# Substitutions in a minibinder against a CoA-binding protein

The target is a CoA-binding protein from Capsulimonas.

Target sequence: MNTIEEIDSILTSHTFAVAGASRNPEKYGSMVFHALKNDGKSVYPINPNAADIDGVPCYPSLSEAPADAEVAVFITPPPVTEAGVAEALARGIGKIWMQPGAESPKAIALCEEANATAVAGGPCILVMLKTRKH

Starting binder sequence: GQKEFNDFVLHFFRVAVNTIKLLQDGKITKPSKRTLRLIERVFKLYEKEKARYEKAIAEGASEKKLDKAWDNYFKASMAKSTAELILALAAAQ

A model of the two together, with the target as the first chain:
């Protein structure tokens, strides 16, 4: 279980790569993208099937996204999350957020091996953004 | 249908955020009976959508069918996780 300090470190970061971002308003990836933007974050949406989301450039992979992302958020099936986490860690991203249902034991182990902060197995970033007391 | 599913998840999310804030502020010590009924529906929804997604994988369903099953399972997973947070906050009162 993640500590309050780990969660707060991620939520107070400025620049987020979001894997599974979507322009479809019925998909959760759209809600997360907009919630982070509305919180004042810089967001790099990662989606191999879109060129942009509401005028924000979309990148086909974490490897092709700008190098200054502080946090990688995963809203993807576990096998995709595993590959994406490996890419994020190879880019030096030290803060990983895996949404409920997106986590993988292998992805968690990769984060542990890299000594990265990983949030997995519980909190939903949208709920935490809306309920944090800062 | 899909609209009803999406509408329920969005409704639960709104109720859950409000309930979490009230629990955090000490204004309530437990969820209302209505919220507890929503939580029960969320747990049932999660098991249903998890089973549907696992079945779609096992059958080698089309990419389009797998994407839809994943999306519903993901929405249900987030609702379940949020319901669990509510119950944990209430238990800590």
């Amino acid at each position: 279980m993640n500590t309050i300090e780990e969660i707060d470190s991620i939520l107070t970061s400025h620049t987020f790569a979001v894997a599974g971002a979507s322009r479809n308003p019925e998909k959760y990836g759209s809600m997360v993208f907009h919630a982070l933007k509305n919180d004042g974050k810089s967001v790099y949406p990662i989606n191999p099937n879109a060129a942009d989301i509401d005028g924000v450039p979309c990148y086909p992979s974490l490897s092709e996204a700008p190098a200054d992302a502080e946090v990688a958020v995963f809203i993807t099936p576990p096998p995709v999350t595993e590959a994406g986490v490996a890419e994020a860690l190879a880019r030096g991203i030290g803060k990983i957020w895996m949404q409920p249902g997106a986590e993988s034991p292998k992805a968690i182990a990769l984060c542990e091996e890299a000594n990265a902060t990983a949030v997995a197995g519980g909190p939903c970033i949208l709920v935490m953004l809306k309920t944090r007391k800062h | 249908g899909q609209k009803e599913f999406n509408d329920f998840v969005l409704h639960f999310f709104r109720v859950a955020v409000n309930t979490i804030k009230l629990l955090q502020d000490g204004k309530i010590t437990k969820p209302s009976k209505r919220t507890l009924r929503l939580i029960e529906r969320v747990f049932k929804l999660y098991e249903k959508e998890k089973a549907r997604y696992e079945k779609a994988i096992a059958e080698g369903a089309s990419e389009k069918k797998l994407d839809k099953a994943w999306d519903n399972y993901f929405k249900a997973s987030m609702a379940k996780s949020t319901a669990e947070l509510i119950l944990a906050l209430a238990a800590a009162q």

All structures and binding outcomes described here are computed predictions, not experimental measurements.

## Phe13 to Met

Carrying Phe13 to Met in helix 1, the binder is predicted to bind better than the starting design. The phenylalanine rests against target Leu126, Val127 and Lys130, whereas methionine only grazes Val127, and binder Lys21 loses its hydrogen bond to the target Lys130 backbone. These losses do not explain the gain, although a flexible side chain may fit here more easily than a ring. Met13 is carried forward.

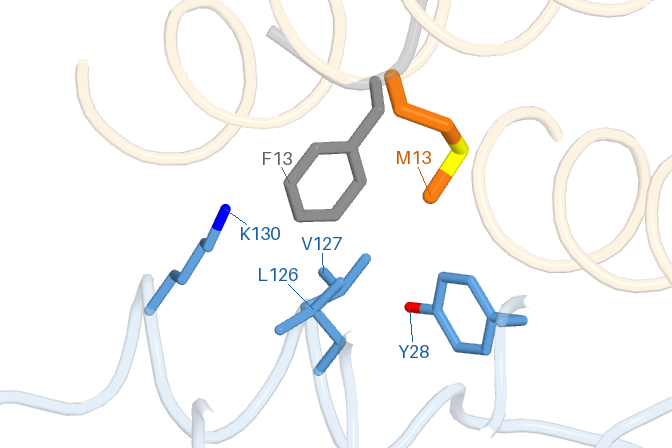
Phe13 to Met, with the old side chain in gray, the new one in orange, and target Tyr28, Leu126, Val127 and Lys130 in blue. Dashes in these pictures mark polar contacts in a single prediction; only those that persist from model to model count as bonds in the text.

## Gln24 to Trp and Phe74 to Ala

Predicted affinity improves after Gln24 to Trp and Phe74 to Ala. In helix 1, tryptophan lies against target Thr131, which glutamine scarcely reached. In helix 3, alanine keeps contact with target Tyr28 but gives up Ile75 and Gln99. Binder Trp70 now reaches Ile75, and binder Asp71 hydrogen bonds to the Tyr28 backbone, suggesting that removing the ring lets the helix settle. Either substitution could account for the gain, and both are kept.

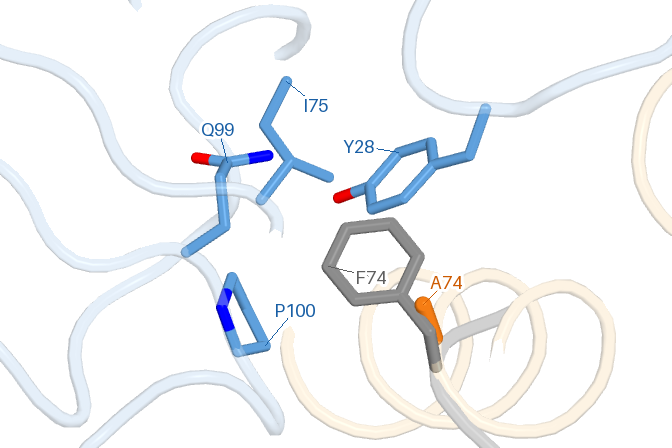
Phe74 to Ala beside target Tyr28, Ile75, Gln99 and Pro100.

## Ala74 to Gly and Met78 to Asn

The variant with Ala74 to Gly and Met78 to Asn, both in helix 3, shows reduced predicted binding. Glycine loses the contact with target Tyr28, while asparagine exchanges target Met31 for Pro100 and a hydrogen bond to Gln99. Both new residues are poorer helix formers and offer less nonpolar surface, which may outweigh that bond. Neither is kept.

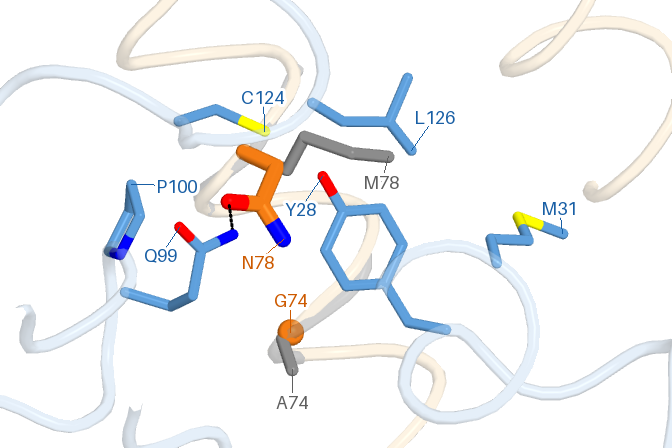
Met78 to Asn and Ala74 to Gly among target Tyr28, Met31, Gln99, Pro100 and Cys124.

## Trp70 to Phe

Once Trp70 to Phe is made in helix 3, the modelled interaction remains about as strong as in the best design so far. The smaller ring still covers target Ile75, Thr76, Pro77 and Gly101, losing Pro78 and Ala102. An aromatic face across these loops appears sufficient, but without a gain, Trp70 stays.

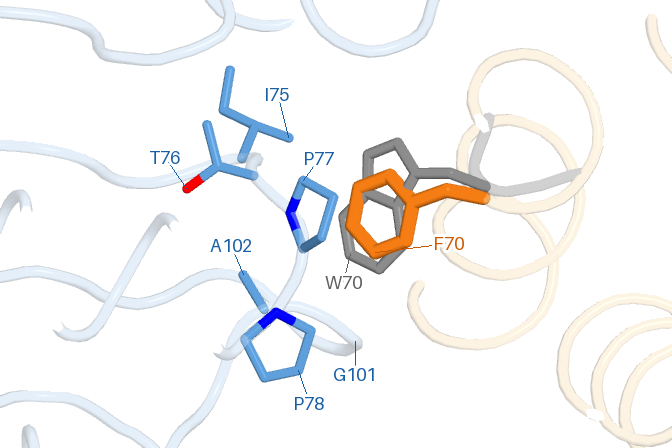
Trp70 to Phe against target Ile75 through Pro78, Gly101 and Ala102.

## Asp71 to Trp, Ala74 to Tyr and Lys75 to Phe

In terms of predicted binding, Asp71 to Trp, Ala74 to Tyr and Lys75 to Phe leave the binder on par with the best design so far. Helix 3 loses its hydrogen bonds to the target backbone at Glu26 and Tyr28. In exchange, tryptophan meets target Ser22, Gly29 and Ile75, tyrosine hydrogen bonds to Gln99, and phenylalanine stays against Tyr28. Gains and losses plausibly cancel, and the set is not adopted.

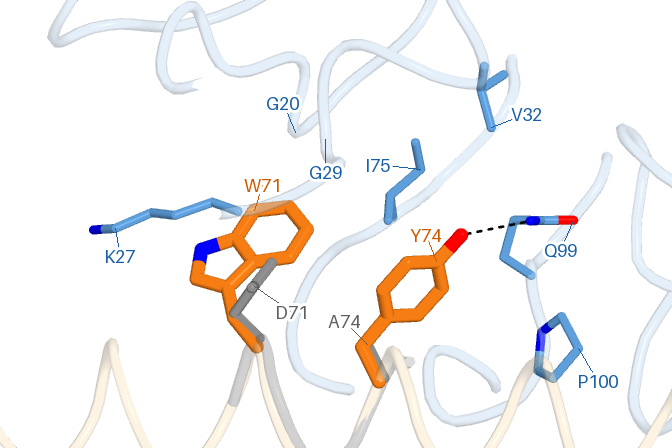
Asp71 to Trp and Ala74 to Tyr near target Lys27, Gly29, Ile75 and Gln99.

## Ala51 to Glu and Trp70 to Phe

The prediction for Ala51 to Glu with Trp70 to Phe suggests no real difference in affinity. Position 51, in helix 2, makes no stable target contact with either residue, and phenylalanine again preserves most of the tryptophan's footprint. Neither substitution is retained.

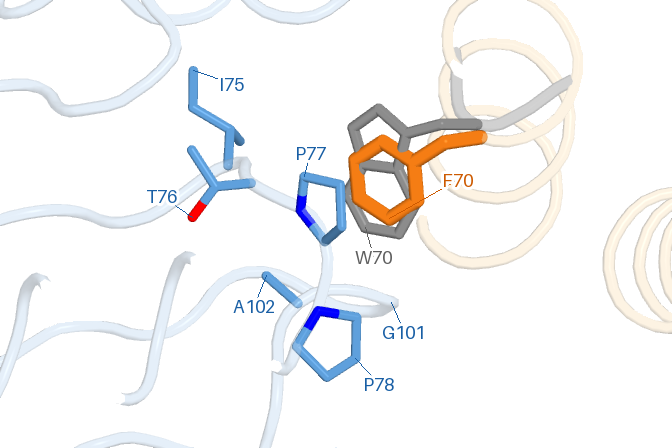
Trp70 to Phe beside target Ile75, Thr76, Pro77 and Gly101.

## Ala51 to Glu

Carrying Ala51 to Glu alone, the binder is expected to bind like the best design so far. Neither side chain engages the target, so the added charge presumably has little to act on. Ala51 remains.

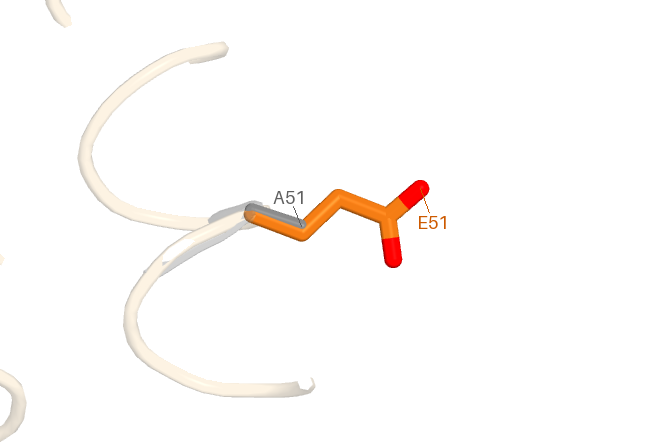
Ala51 to Glu, with no target residue near enough to draw.

## Asn18 to Glu

Computed affinity is essentially unchanged after Asn18 to Glu. Although helix 1 forms part of the interface, this position has no lasting target contact before or after, which probably explains its tolerance. Asn18 remains.

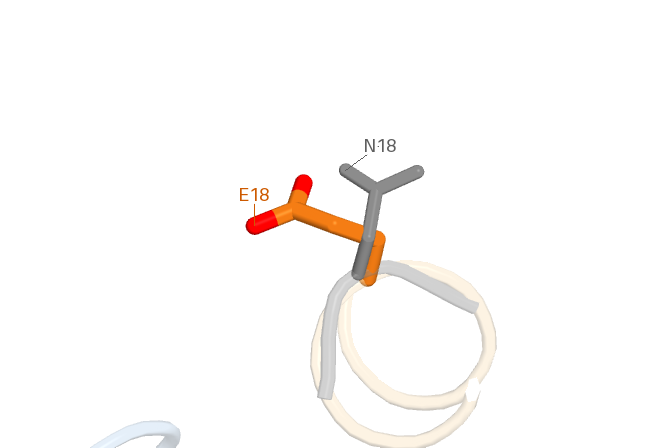
Asn18 to Glu, with the target too distant to appear.

## Lys21 to Arg, Tyr53 to Gln and Lys75 to Arg

The variant with Lys21 to Arg, Tyr53 to Gln and Lys75 to Arg shows about the same predicted binding. Arg21 trades contact with target Thr131 for a hydrogen bond to the Lys130 backbone, while Arg75 preserves the bond to the target Glu26 backbone. Position 53, in helix 2, loses only a glancing contact with target Pro77. Conserved charges may explain the neutral result, and nothing is carried forward.

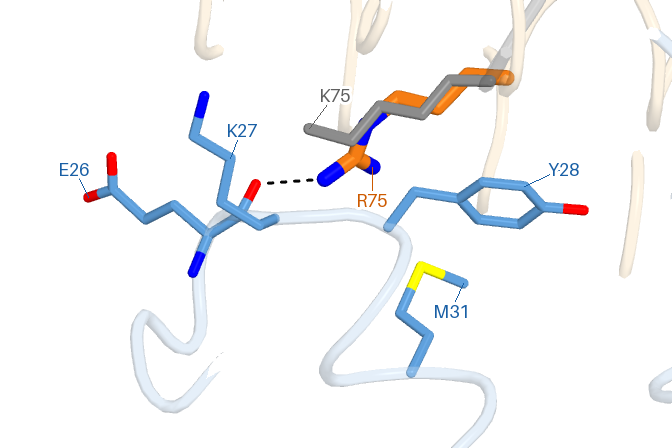
Lys75 to Arg beside target Glu26, Lys27, Tyr28 and Met31.

## Ser77 to Ala

Once Ser77 to Ala is made in helix 3, the predicted strength of the interaction is preserved. Both side chains sit against target Pro100, so the hydroxyl group appears dispensable. The alanine is not adopted.

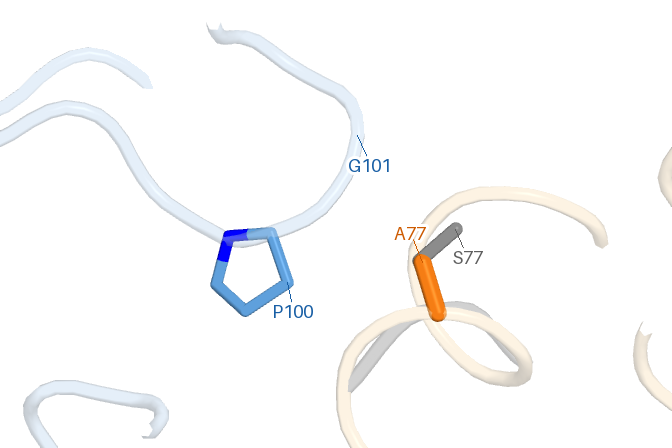
Ser77 to Ala next to target Pro100 and Gly101.

## Asp25 to Tyr, Trp70 to Leu and Leu85 to Lys

In terms of predicted binding, Asp25 to Tyr, Trp70 to Leu and Leu85 to Lys make the binder far inferior to the best design so far. The complex cannot be modelled reliably, so its contacts are unknown. Beforehand, Asp25 in helix 1 has no stable partner and Leu85 in helix 3 only brushes target Val127. Losing the broad Trp70 ring is therefore a plausible cause, though not an isolated one. The set is discarded.

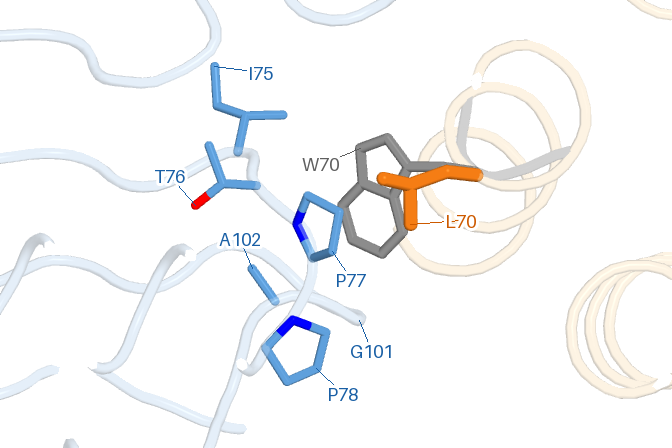
Trp70 to Leu, superimposed on the earlier design's pose, with target Ile75 through Pro78, Gly101 and Ala102.

## Trp70 to Ile

The prediction for Trp70 to Ile points to a loss in affinity. Of the target surface that tryptophan covers, isoleucine reaches only Pro77, and binder Ser81 loses its hydrogen bond to the target Gly122 backbone. Since phenylalanine is tolerated, the site seems to need a flat ring rather than hydrophobicity alone. Trp70 stays.

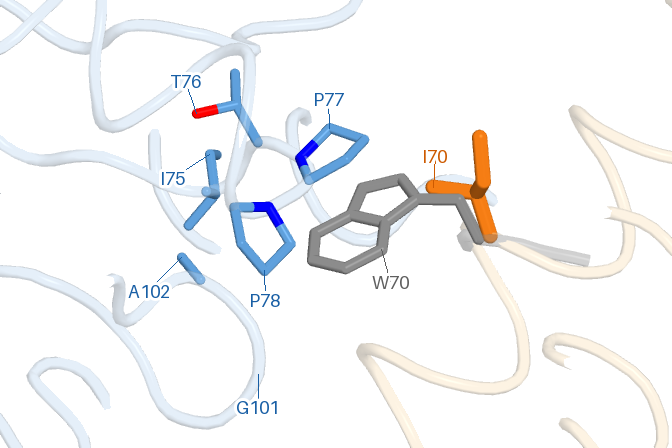
Trp70 to Ile facing target Ile75 through Pro78, Gly101 and Ala102.

## Asp67 to Tyr and Trp70 to Met

Carrying Asp67 to Tyr and Trp70 to Met in helix 3, the binder is predicted to bind far worse than the best design so far. Tyrosine abandons the salt bridge to target Lys27 and leans on Pro77, while methionine loses target Pro78, Gly101 and Ala102. In helix 1, binder Val17 and Lys21 also leave target Thr131, suggesting that the whole binder shifts. The two effects cannot be separated, and both substitutions are dropped.

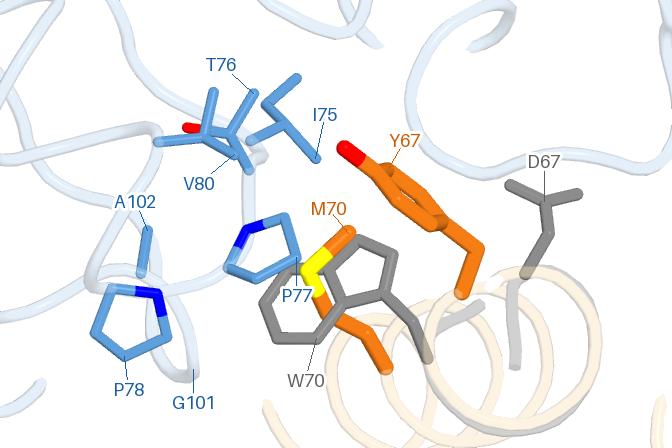
Trp70 to Met and Asp67 to Tyr near target Ile75 through Pro78, Val80 and Gly101.

## Lys75 to Ala

Predicted affinity is about the same after Lys75 to Ala. Alanine loses the hydrogen bond to the target Glu26 backbone and only skims Tyr28. Meanwhile, the salt bridge to target Lys27 passes from binder Asp67 to Asp71, so this polar patch seems able to rearrange. Lys75 is retained, although it appears inessential.

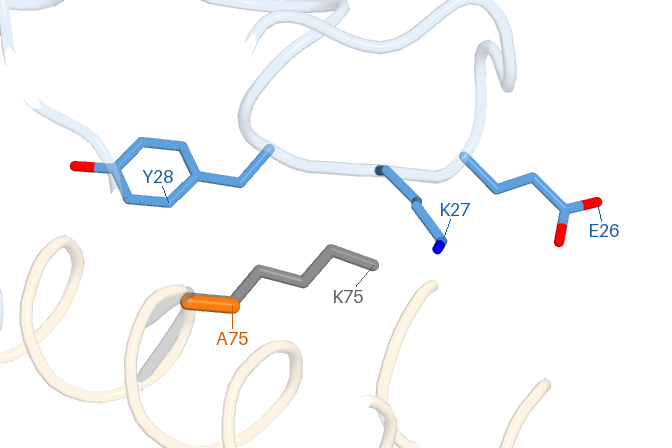
Lys75 to Ala beside target Glu26, Lys27 and Tyr28.

## Asp71 to Glu and Ala74 to Asp

The variant with Asp71 to Glu and Ala74 to Asp shows reduced computed binding. Glutamate forms a salt bridge with target Lys27 but forfeits the hydrogen bond to the Tyr28 backbone. Aspartate sits loosely among target Tyr28, Ile75 and Pro100, largely nonpolar surroundings where a charge is probably costly. Binder Trp70 also loses target Ile75 and Pro78. Neither substitution is kept.

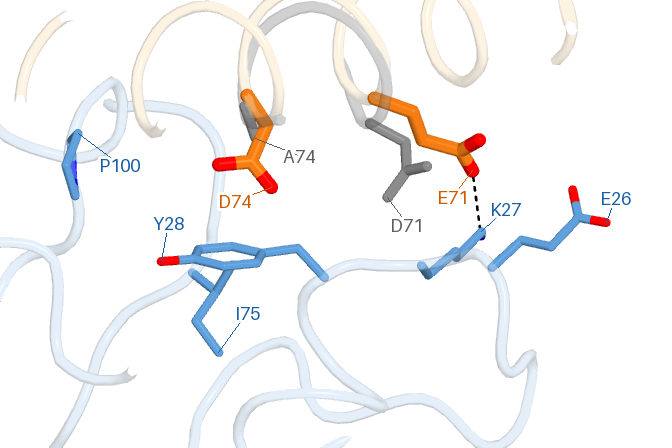
Asp71 to Glu and Ala74 to Asp with target Lys27, Tyr28, Ile75 and Pro100.

## Ser77 to Phe, Met78 to Ala and Thr82 to Gln

Once Ser77 to Phe, Met78 to Ala and Thr82 to Gln are made in helix 3, the modelled interaction is strengthened. Phenylalanine extends from target Pro100 onto Gly101, a surface suited to a flat ring. Alanine fits against target Tyr28, Pro100 and Cys124. The longer glutamine keeps target Val127, adds Cys124 and takes over the hydrogen bond to the Gly122 backbone from binder Ser81.

In helix 1, binder Gln2 and Asn6 now reach target Glu26, and Asn6 also meets Met31, perhaps because the smaller residue at 78 permits a closer approach. The gain belongs to the group, and all three are carried forward.

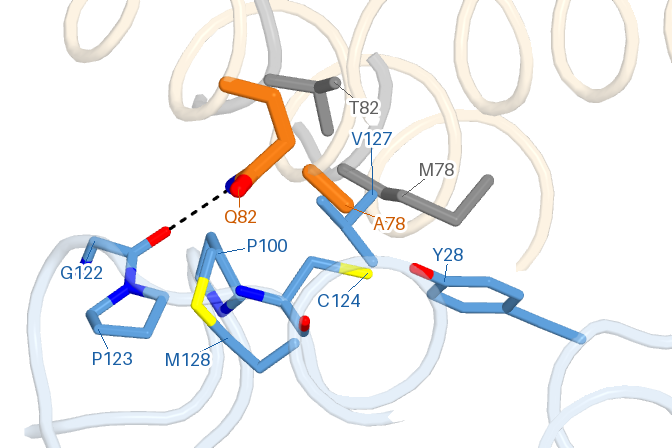
Met78 to Ala and Thr82 to Gln among target Tyr28, Pro100, Gly122, Cys124 and Val127.

## Trp70 to Val, Lys75 to Asp and Ala78 to Ile

In terms of expected binding, Trp70 to Val, Lys75 to Asp and Ala78 to Ile make the binder far inferior to the best design so far. No dependable bound arrangement emerges, so explanations are tentative. Valine removes the aromatic face, aspartate may repel target Glu26, and isoleucine may crowd the space beside target Tyr28. All are rejected.

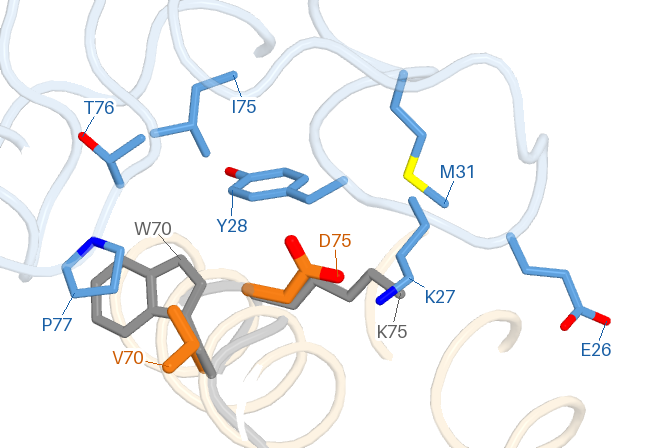
Trp70 to Val and Lys75 to Asp, overlaid on the earlier design's pose, with target Glu26 through Tyr28 and Ile75 through Pro77.

## Leu10 to Met, Lys68 to Phe and Asp71 to Asn

The prediction for Leu10 to Met, Lys68 to Phe and Asp71 to Asn indicates a loss in affinity, which the contacts do not readily explain. Met10 in helix 1 still meets target Met31, position 68 in helix 3 loses only a marginal contact with target Lys27, and asparagine keeps the aspartate's contacts. Removing negative charge beside Lys27 may contribute, although the earlier design containing Trp71 tolerates that. The set is dropped.

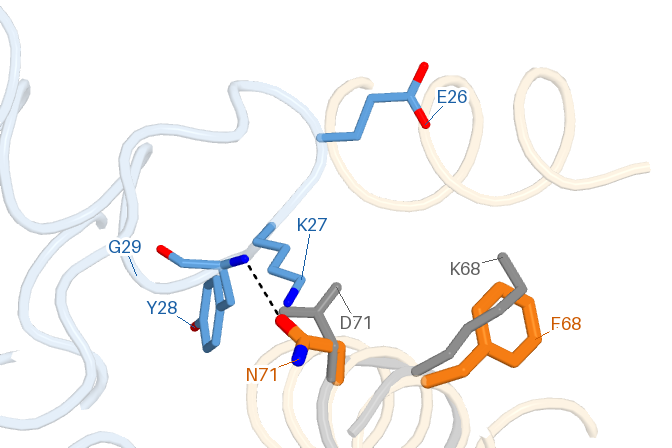
Asp71 to Asn and Lys68 to Phe near target Glu26 through Gly29.

## Met13 to Tyr, Lys21 to Gln and Ser81 to His

Carrying Met13 to Tyr, Lys21 to Gln and Ser81 to His, the binder is predicted to bind worse than the best design so far. Tyrosine adds contact with target Leu126 and a hydrogen bond to Tyr28, while histidine in helix 3 keeps the serine's partners. However, glutamine loses the bond to the target Lys130 backbone, binder Ile20 leaves target Thr131, and binder Trp24 leaves target Met128 and Arg132. A ring at 13 may fit poorly, as inferred for phenylalanine, but its effect is not isolated here. None is kept.

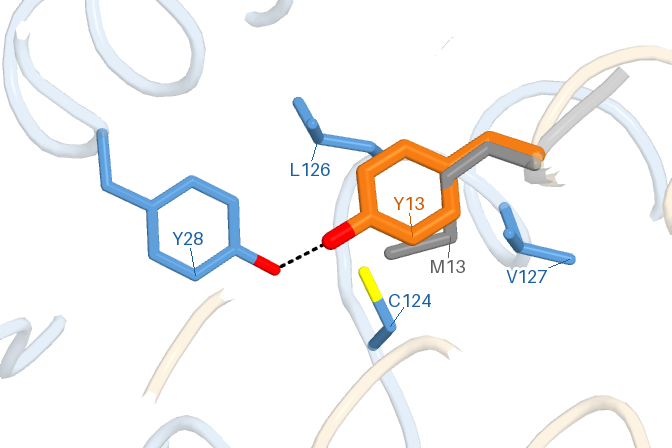
Met13 to Tyr beside target Tyr28, Cys124, Leu126 and Val127.

## What the predictions favor

The best design overall combines Phe13 to Met, Gln24 to Trp, Phe74 to Ala, Ser77 to Phe, Met78 to Ala and Thr82 to Gln. It is predicted to bind far better than the starting design, with a confidently modelled interface.

Final binder sequence: GQKEFNDFVLHFMRVAVNTIKLLWDGKITKPSKRTLRLIERVFKLYEKEKARYEKAIAEGASEKKLDKAWDNYAKAFAAKSQAELILALAAAQ

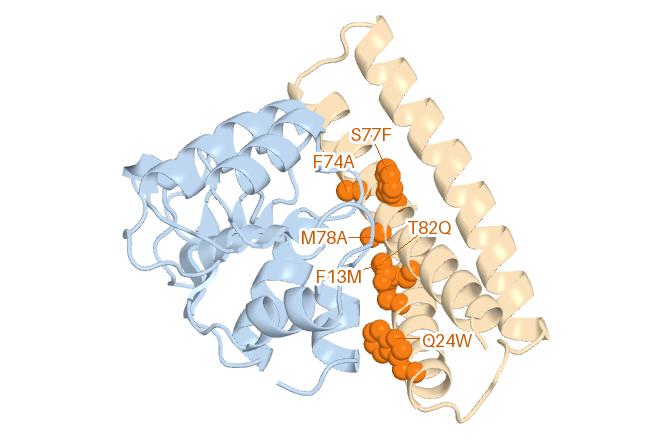
The final complex, with the target in pale blue, the binder in pale orange and the side chains that differ from the start as orange spheres.

The predictions favor an interface carried by binder helices 1 and 3. The clearest preference is for an aromatic residue at 70, either Trp or Phe, spanning the target loops around Pro77 and Gly101. Further along helix 3, they favor alanines at 74 and 78 against target Tyr28, Phe77 over target Pro100, and Gln82 bonding to the target Gly122 backbone, although these are supported only in combination. Binder Asp67 and Asp71 complement target Lys27, whereas position 75 is permissive.

On helix 1, the predictions favor flexible Met13 over an aromatic residue, with Val17, Ile20, Lys21 and Trp24 gathered around target Thr131. Adding glutamate away from the interface, at 18 or 51, brings no predicted benefit. The main thing to avoid is an aliphatic residue at 70. On the weaker evidence of combined substitutions, the predictions also disfavor Gly or Asp at 74 and loss of the acidic side chain at 67.